Mutating an antibody Fv against a nucleoside diphosphate kinase regulator

The target was a nucleoside diphosphate kinase regulator from the Parcubacteria group, possibly one domain of it: MNTIYITKNDYEKLMSLINEKSSYDEHDKNLLAELGRATIVASQEIPNDVITMNSLVIFSDTQSGNQLEYWLVFPEDADITQKKISIFSPIGCALLGYKIGDLIEVDIPGGKKKLKVEKILHQPEAEGNYE

The starting Fv, with its heavy (H:) and light (L:) chains each numbered sequentially, was: VH: EVKLVESGGGLVKPGGSLKLSCAASGFTFSFSMMSWVRQTPEKRLEWVVSIIAKAYIFYLDSVKGRFTVSRDNARNILYLQMTSLRSEDTAMYFCARLGPYVPTEGEPFGVWGAGTSVTVSS VL: DVLMTQTPLSLPVSLGDQASISCRSSQTVSSNNRNSYLDWFLQKPGQSPKLLIYKASNRNSGVPDRFSGSGSGTDFTLKISRVEAEDLGVYYCFQYNFETSTFGGGTKLEIK

Predicted starting complex, target first:
């Protein structure tokens, strides 16, 4: 299982949200394990090919080749009709901190999926947004 | 500066209980993975438990069911409640901040307290 | 469980010698971008362990450049290019994973 790079700002916001949860499901536990061993960097130093919070990401199902495009967002901003998935969704929690070209395994209803990170169309930090 | 100060150690009979405390300062405690590590009289180091959030916890198998870690983020205190103590639990118990890693600027990690001694003996 | 085996258990040296300490894992150590989650600590007598090397090869702040770490997968090495008196003590490797974390048994660096 790979470990991740995360901005300090994203780490602190995520830990604040997680500390307020009353229970943790399997996806939460996997995210927490990743965060506990993450490499934390300043927002100005995160590589442009790493998925951060509020990034727009294209990834593909490695078996079908079908591509999906989603914004990775905090729960208060989630809106599937605008292709904004929560960090606490099964796919969302598997994406954070991975790089273009990485292969990711996700447990979803109906089984396991293998996803490949194809592109990051927007990364806030690459555009100078360090909030 | 990061400080970790353990307390609550002592002499206890087999089957007894102790509660250890670790007062933390100099870093953002509520965002940190905190750990208890023990050093046996033979000088072996043994990781005991880590806690990442209020209730996301990993234990050494031999202490599961007997030890309970908890944290008070408002007071910056890490606890270890030990029950059903055995002679093999005799060790110096350290509080430690072992992650997350910060390769550029940030709060120090890999920091240990001075430890508190636990002796389990008849 | 992941077993960490350090060799040698005792390493007698003269000051100024090069020293090399090995750490072998029973399973592949977790990694990110080829940086293994394997740390090295030094414990001097009467003191708590101090972090020397994190993620196999990164020196902690204030650690002299005569210390270097290397390795990946299951085999890791700590080298000291020129041993000084302040380097004497017991060296421990330490690995992280999801479920457990494991220390090696220690290597005592001591004067011949």
């Amino acid at each position: 299982m790979n470990t991740i790079y995360i901005t300090k700002n994203d780490y602190e916001k995520l830990m604040s949200l997680i500390n307020e949860k009353s229970s943790y499901d399997e996806h939460d536990k996997n995210l927490l394990a990743e965060l506990g061993r993450a490499t934390i960097v300043a927002s100005q130093e995160i590589p442009n090919d790493v998925i951060t919070m509020n990034s727009l990401v294209i990834f593909s199902d490695t078996q079908s080749g079908n591509q999906l495009e989603y914004w990775l967002v905090f729960p208060e901003d989630a809106d599937i009709t605008q292709k904004k998935i929560s960090i606490f969704s099964p796919i969302g929690c598997a994406l954070l901190g991975y790089k273009i070209g990485d292969l990711i395994e996700v447990d979803i209803p109906g089984g396991k999926k293998k996803l490949k990170v194809e592109k990051i169309l927007h990364q806030p930090e690459a555009e100078g947004n360090y909030e | 500066e990061v400080k970790l100060v353990e307390s609550g150690g002592g002499l206890v009979k087999p089957g007894g209980s102790l509660k250890l405390s670790c007062a933390a300062s100099g870093f953002t405690f509520s965002f940190s993975m905190m750990s208890w590590v023990r050093q046996t009289p033979e000088k072996r180091l043994e990781w005991v438990v880590s806690i990442i959030a209020k209730a996301y916890i990993f234990y050494l198998d031999s202490v599961k069911g007997r030890f309970t870690v908890s944290r008070d983020n408002a007071r910056n205190i890490l606890y270890l409640q030990m029950t059903s103590l055995r002679s093999e639990d005799t060790a110096m118990y350290f509080c430690a901040r072992l992650g997350p890693y910060v390769p550029t600027e940030g709060e120090p990690f890999g920091v240990w307290g001075a430890g508190t001694s636990v002796t389990v003996s008849s | 469980d992941v077993l960490m085996t350090q060799t040698p258990l005792s390493l007698p040296v003269s000051l100024g010698d090069q020293a090399s300490i090995s750490c072998r894992s029973s399973q592949t150590v977790s990694s990110n971008n080829r940086n293994s989650y394997l740390d090295w600590f030094l414990q001097k007598p009467g003191q708590s362990p101090k972090l020397l090397i994190y993620k196999a090869s990164n020196r902690n702040s204030g650690v002299p450049d005569r210390f270097s770490g290397s390795g990946s997968g299951t085999d890791f090495t700590l080298k000291i290019s020129r041993v000084e008196a302040e380097d004497l003590g017991v060296y421990y490797c330490f690995q992280y994973n999801f479920e457990t974390s494991t220390f090696g048994g220690g290597t005592k660096l001591e004067i011949k």

All structures and outcomes here were predicted by a model, and none was tested by experiment.

The first step changed H:isoleucine 52 to leucine, in CDR-H2, and predicted affinity rose. H:Ile52 had rested against target Leu32 alone, whereas H:Leu52 also reached target Met15 and Leu35. The two side chains are the same size, but leucine branches farther from the backbone, which probably suited this hydrophobic patch on the target's helices. The mutation was carried forward.

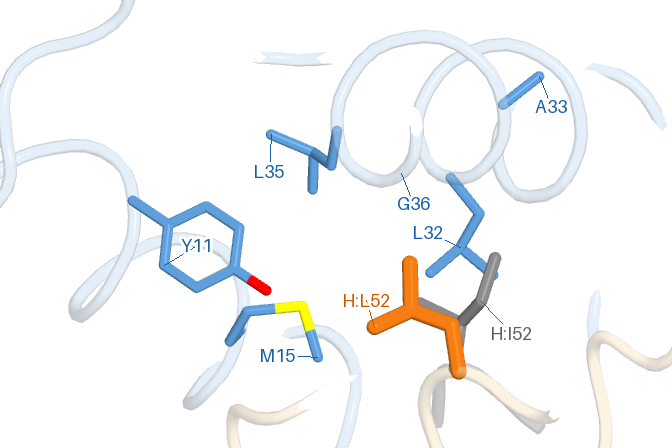
H:isoleucine 52 (gray) to leucine (orange), with target residues including Met15, Leu32 and Leu35 in blue. The close-ups each come from a single predicted structure, whose polar contacts are dashed; a bond that most other predictions lack is treated as absent in the text.

Changing H:proline 103 to glycine, in CDR-H3, left predicted affinity about level with the best design so far. The proline had lain against target Thr39, while glycine made a backbone-to-backbone hydrogen bond with target Ile40. Neighboring H:Val102 lost its packing on that isoleucine, so gains and losses may have cancelled. Proline stayed.

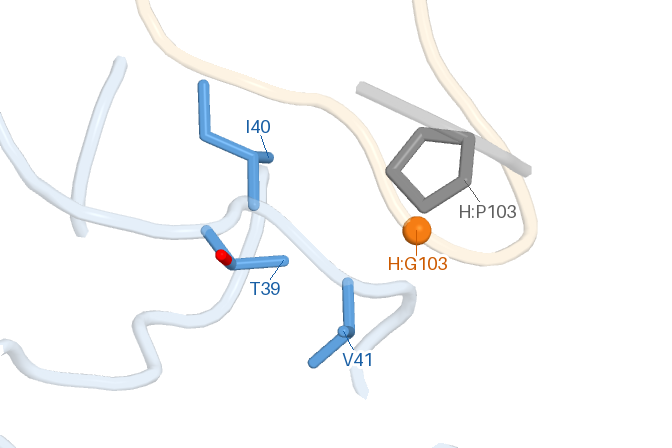
H:proline 103 to glycine, beside target Thr39, Ile40 and Val41.

The next step took H:alanine 53 to tyrosine, in CDR-H2, and predicted affinity fell sharply. Alanine had sat against target Tyr24, but the variant could not be placed reliably on the target. A large ring may not have fitted where a methyl group had been, though there were no dependable contacts to confirm this. Alanine was retained.

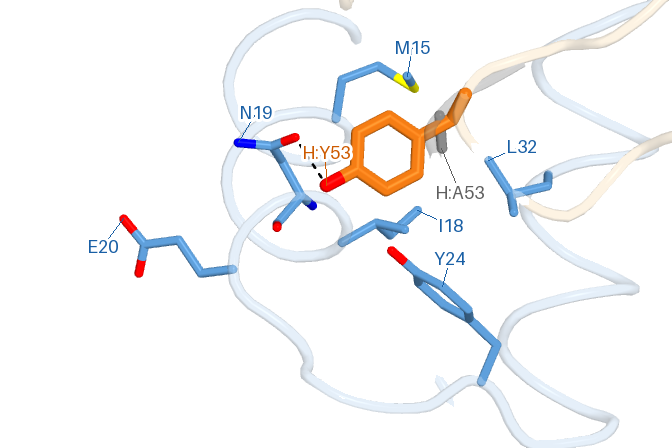
H:alanine 53 to tyrosine, with target Met15, Ile18, Tyr24 and Leu32.

Mutating L:asparagine 33 to glutamine, in CDR-L1, made no clear difference to predicted affinity. Asparagine had only grazed target Lys99, and the longer amide brushed both that lysine and target Tyr5. The extra reach produced no firm interaction, and the mutation was set aside.

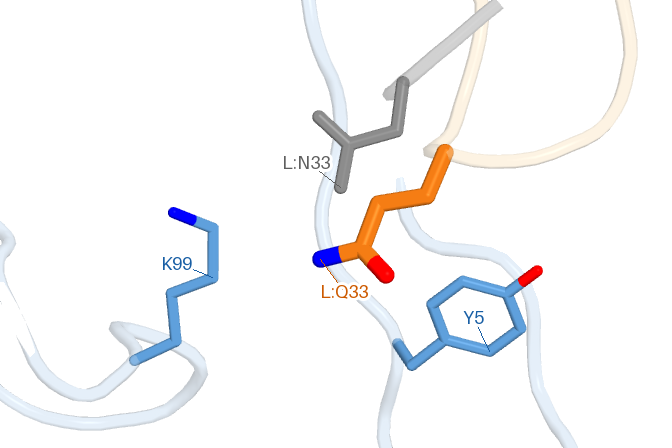
L:asparagine 33 to glutamine, near target Tyr5 and Lys99.

With the change of L:tyrosine 96 to glycine, in CDR-L3, predicted affinity held steady. A hydrogen bond to the backbone of target Gly36 gave way to a faint contact with target Arg37. Elsewhere, H:Ala53 settled against target Leu32 and H:Ala55 against target Tyr24. Either the tyrosine contributed little or these contacts made up for it. The glycine was not adopted.

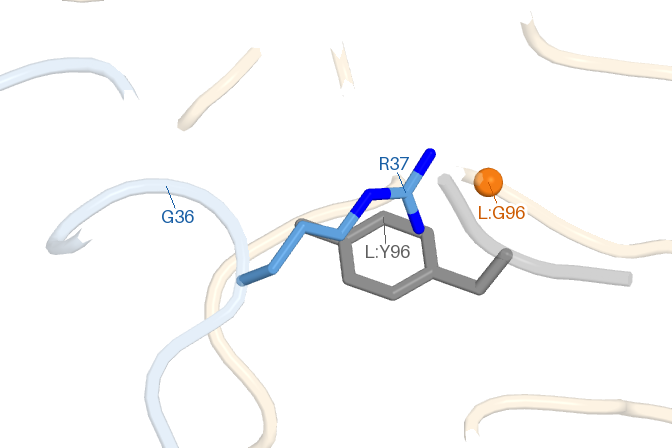
L:tyrosine 96 to glycine, next to target Gly36 and Arg37.

In CDR-H1, changing H:phenylalanine 31 to arginine brought a large fall in predicted affinity. The phenylalanine had lain along target Glu12, Met15 and Ser16, with its backbone hydrogen-bonded to target Tyr11. The variant had no trustworthy placement. Although arginine might in principle pair with the glutamate, a flexible, charged side chain was probably a poor substitute for a ring covering this helix. Phenylalanine remained.

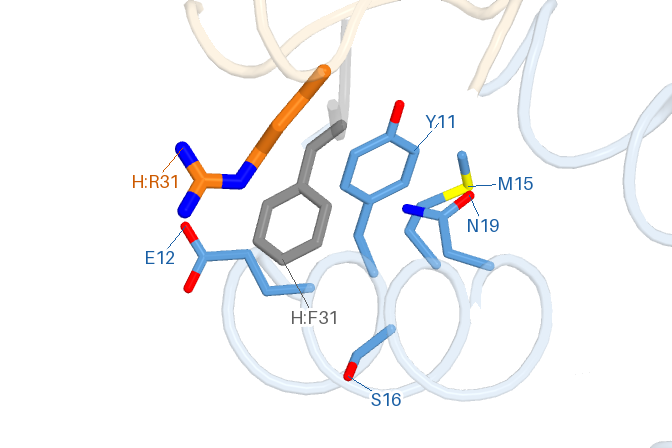
H:phenylalanine 31 to arginine, with target Tyr11, Glu12, Met15 and Ser16.

The following step mutated H:leucine 52 to proline, and predicted affinity fell steeply. Leucine's packing against target Met15, Leu32 and Leu35 dwindled to a marginal touch on the methionine, and the backbone of H:Lys54 lost its hydrogen bond to target Tyr24. New contacts, including those of H:Ala55 and H:Tyr56 with that tyrosine, did not compensate. Proline was probably too short to fill the hydrophobic patch and may also have distorted the loop. Leucine was kept.

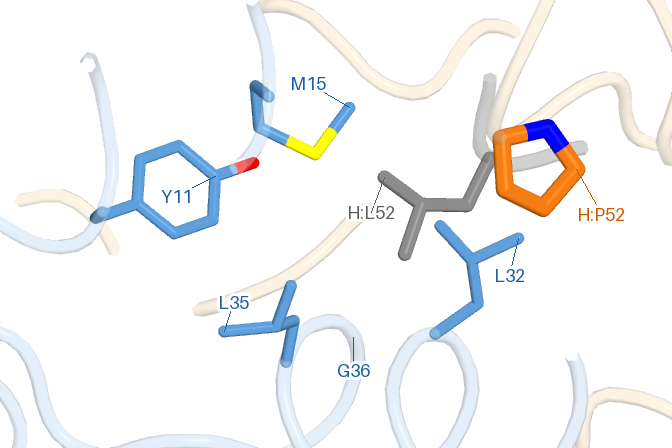
H:leucine 52 to proline, facing target Met15, Leu32 and Leu35.

Taking H:alanine 55 to glycine, also in CDR-H2, made predicted affinity fall far below that of the best design so far. Alanine had only skimmed target Tyr24, yet without it no convincing complex was obtained. So slight a contact did not explain the loss. One possibility is that alanine helped the loop hold its shape, and it stayed in the design.

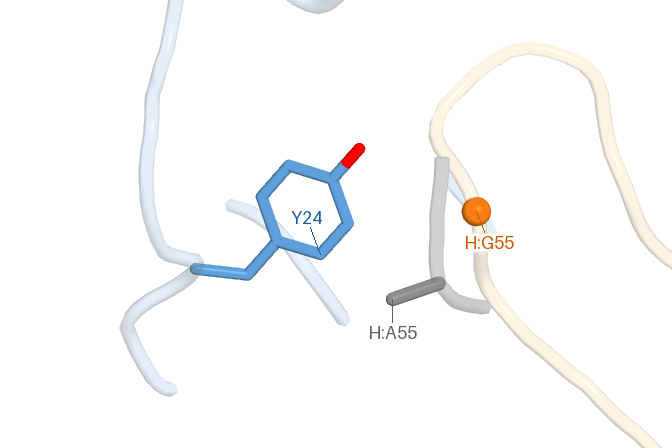
H:alanine 55 to glycine near target Tyr24, with the variant laid onto the earlier design's pose.

Next came H:alanine 53 to histidine, for which predicted affinity fell. The ring touched target Ile18 and Leu32 as well as Tyr24, alanine's partner. However, backbone hydrogen bonds were lost between H:Lys54 and target Tyr24 and between H:Tyr101 and target Ile40, and H:Glu107 came near the like-charged target Glu12. The added bulk seemed to win local packing at the expense of the wider fit, and the mutation was discarded.

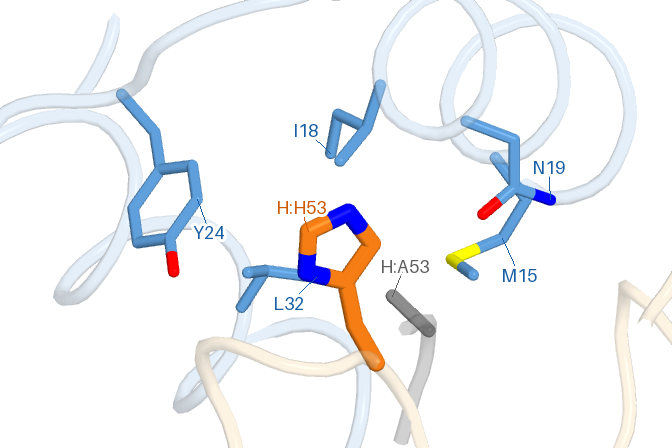
H:alanine 53 to histidine, among target Ile18, Tyr24 and Leu32.

A change of H:tyrosine 56 to lysine, in CDR-H2, led to a fall in predicted affinity. The tyrosine had leaned on target Lys29, Leu32 and Ala33, whereas lysine found no lasting partner. The Fv shifted on the target, and H:Lys54 lost its backbone hydrogen bond to target Tyr24. A broad ring likely suited this largely nonpolar surface better than a positive charge near another lysine. Tyrosine was retained.

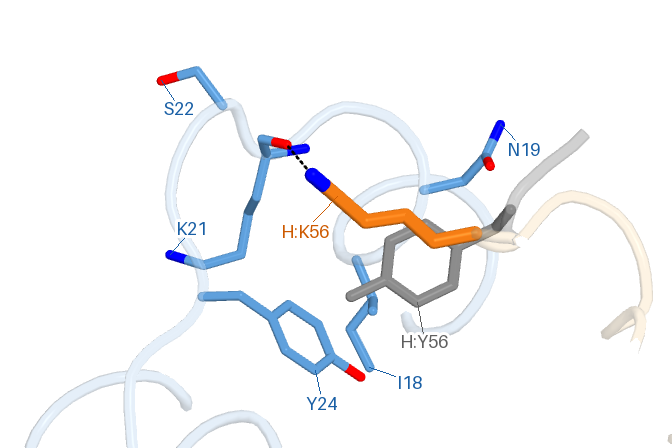
H:tyrosine 56 to lysine, with the old binder laid onto the new pose and target Ile18, Asn19, Lys21, Ser22 and Tyr24 drawn.

Shortening H:glutamate 105 to aspartate, in CDR-H3, left predicted affinity essentially unchanged. Neither acid made a persistent contact with the target. Elsewhere, gains such as a hydrogen bond from L:Asn33 to target Tyr5 came with losses such as the packing of L:Tyr37 on target Arg37. Side-chain length appeared to matter little here, and glutamate stayed.

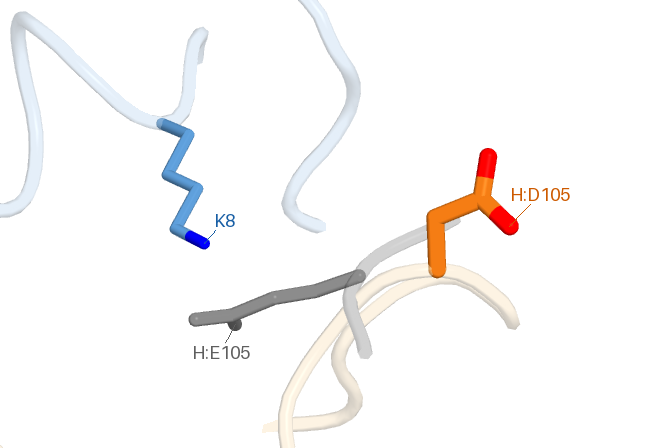
H:glutamate 105 to aspartate, shown with target Lys8.

The next step changed H:phenylalanine 31 to tyrosine, and predicted affinity rose. Tyrosine preserved the packing along target Glu12, Met15 and Ser16 and the backbone hydrogen bond to target Tyr11, while H:Pro103 moved from target Thr39 to Val41. The hydroxyl group had no evident new partner, so the contacts did not clearly explain the gain. Together with the arginine result, it suggested that this helix favored an aromatic ring. The variant became the best design so far.

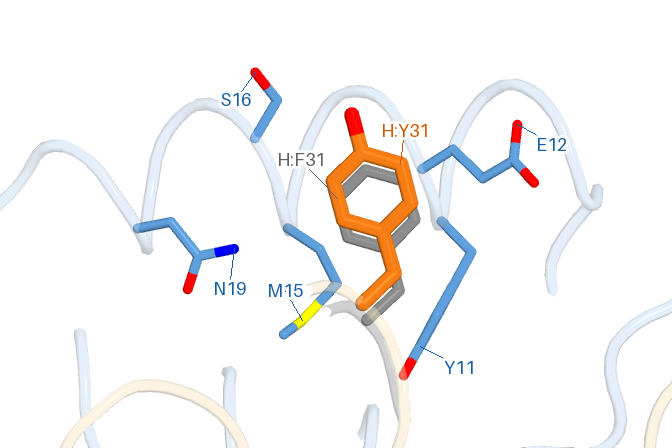
H:phenylalanine 31 to tyrosine, alongside target Tyr11, Glu12, Met15 and Ser16.

On that background, mutating H:alanine 55 to serine caused predicted affinity to fall. Both residues made only glancing contact with target Tyr24. H:Ala53 gained packing on target Leu32, but H:Val102 and H:Pro103 lost theirs on target Ile40 and Val41, respectively. As with glycine, the effect was probably indirect, through the shape or seating of the loop. Alanine was kept.

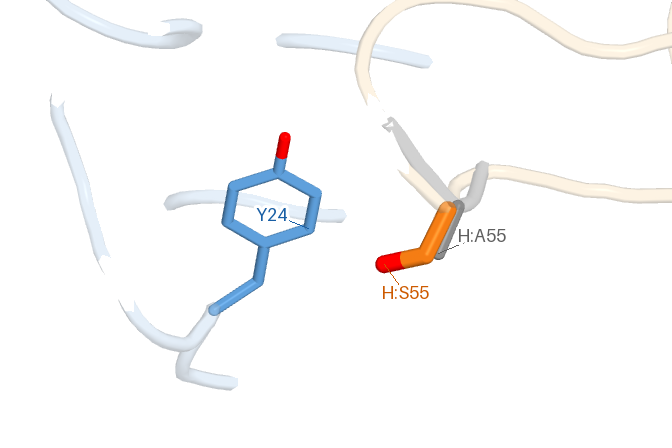
H:alanine 55 to serine, beside target Tyr24.

Changing L:asparagine 33 to aspartate scarcely moved predicted affinity. In the best design so far, the asparagine rested on target Tyr5. Aspartate kept that contact and added a hydrogen bond to the tyrosine and a salt bridge with target Lys99. The cost of drawing charged groups out of water may have offset these bonds. The mutation was not carried forward.

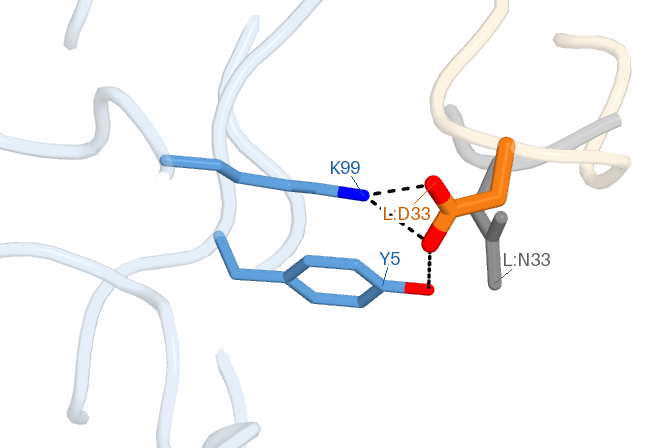
L:asparagine 33 to aspartate, with target Tyr5 and Lys99.

Trimming H:alanine 53 to glycine produced a large fall in predicted affinity. Alanine had lightly touched target Met15, Ile18, Asn19, Tyr24 and Leu32. Glycine no longer reached the isoleucine or leucine, and L:Tyr37 lost a hydrogen bond to the backbone of target Thr39. Since tyrosine and histidine had also fared poorly, a methyl group seemed to match the space available, perhaps also steadying the loop. Alanine remained.

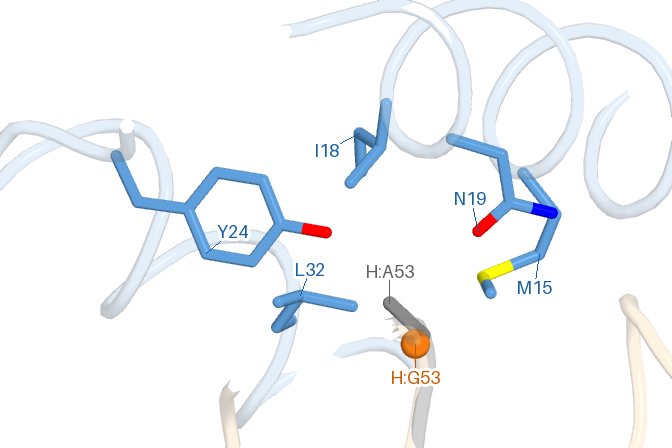
H:alanine 53 to glycine, amid target Met15, Ile18, Asn19, Tyr24 and Leu32.

The best design overall combined H:Leu52 and H:Tyr31, and its predicted affinity was far above that of the starting Fv. Its sequence was: VH: EVKLVESGGGLVKPGGSLKLSCAASGFTFSYSMMSWVRQTPEKRLEWVVSILAKAYIFYLDSVKGRFTVSRDNARNILYLQMTSLRSEDTAMYFCARLGPYVPTEGEPFGVWGAGTSVTVSS VL: DVLMTQTPLSLPVSLGDQASISCRSSQTVSSNNRNSYLDWFLQKPGQSPKLLIYKASNRNSGVPDRFSGSGSGTDFTLKISRVEAEDLGVYYCFQYNFETSTFGGGTKLEIK

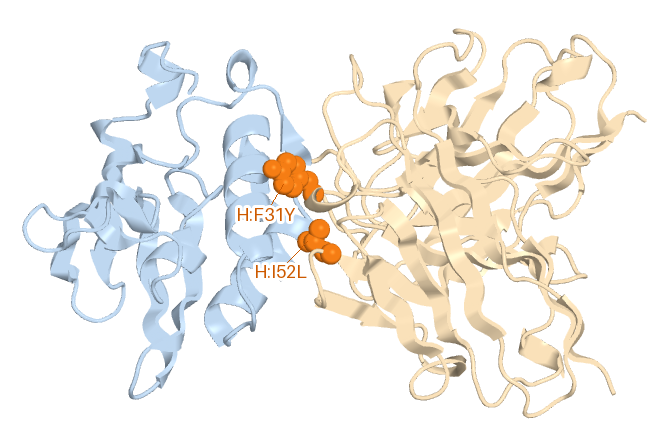
The final complex, with the target in pale blue, the Fv in pale orange and the side chains that differ from the start as orange spheres.

For this target, the predictions favored well-fitted nonpolar and aromatic side chains against the helices: leucine at H:52 on target Met15, Leu32 and Leu35, a ring at H:31, preferably tyrosine, along target Glu12, Met15 and Ser16, and tyrosine at H:56 against target Lys29, Leu32 and Ala33. Alanine was preferred to every alternative tried at H:53 and H:55, despite its modest contacts. In the confidently modelled final complex, H:Pro100 through H:Pro103 also gathered around target Ile40, L:Ser31, L:Asn32 and L:Tyr37 hydrogen-bonded to target Thr3, and L:Glu99 formed a salt bridge with target Arg37, though most of these positions were never varied.

The predictions disfavored replacing the rings at H:31 or H:56 with positively charged side chains, as well as proline at H:52, a ring or glycine at H:53, and glycine or serine at H:55. They were largely indifferent to the mutations tried at H:103, H:105, L:33 and L:96, even when new polar bonds formed. What they rewarded was a close fit of CDR-H1 and CDR-H2 to the target's helical face.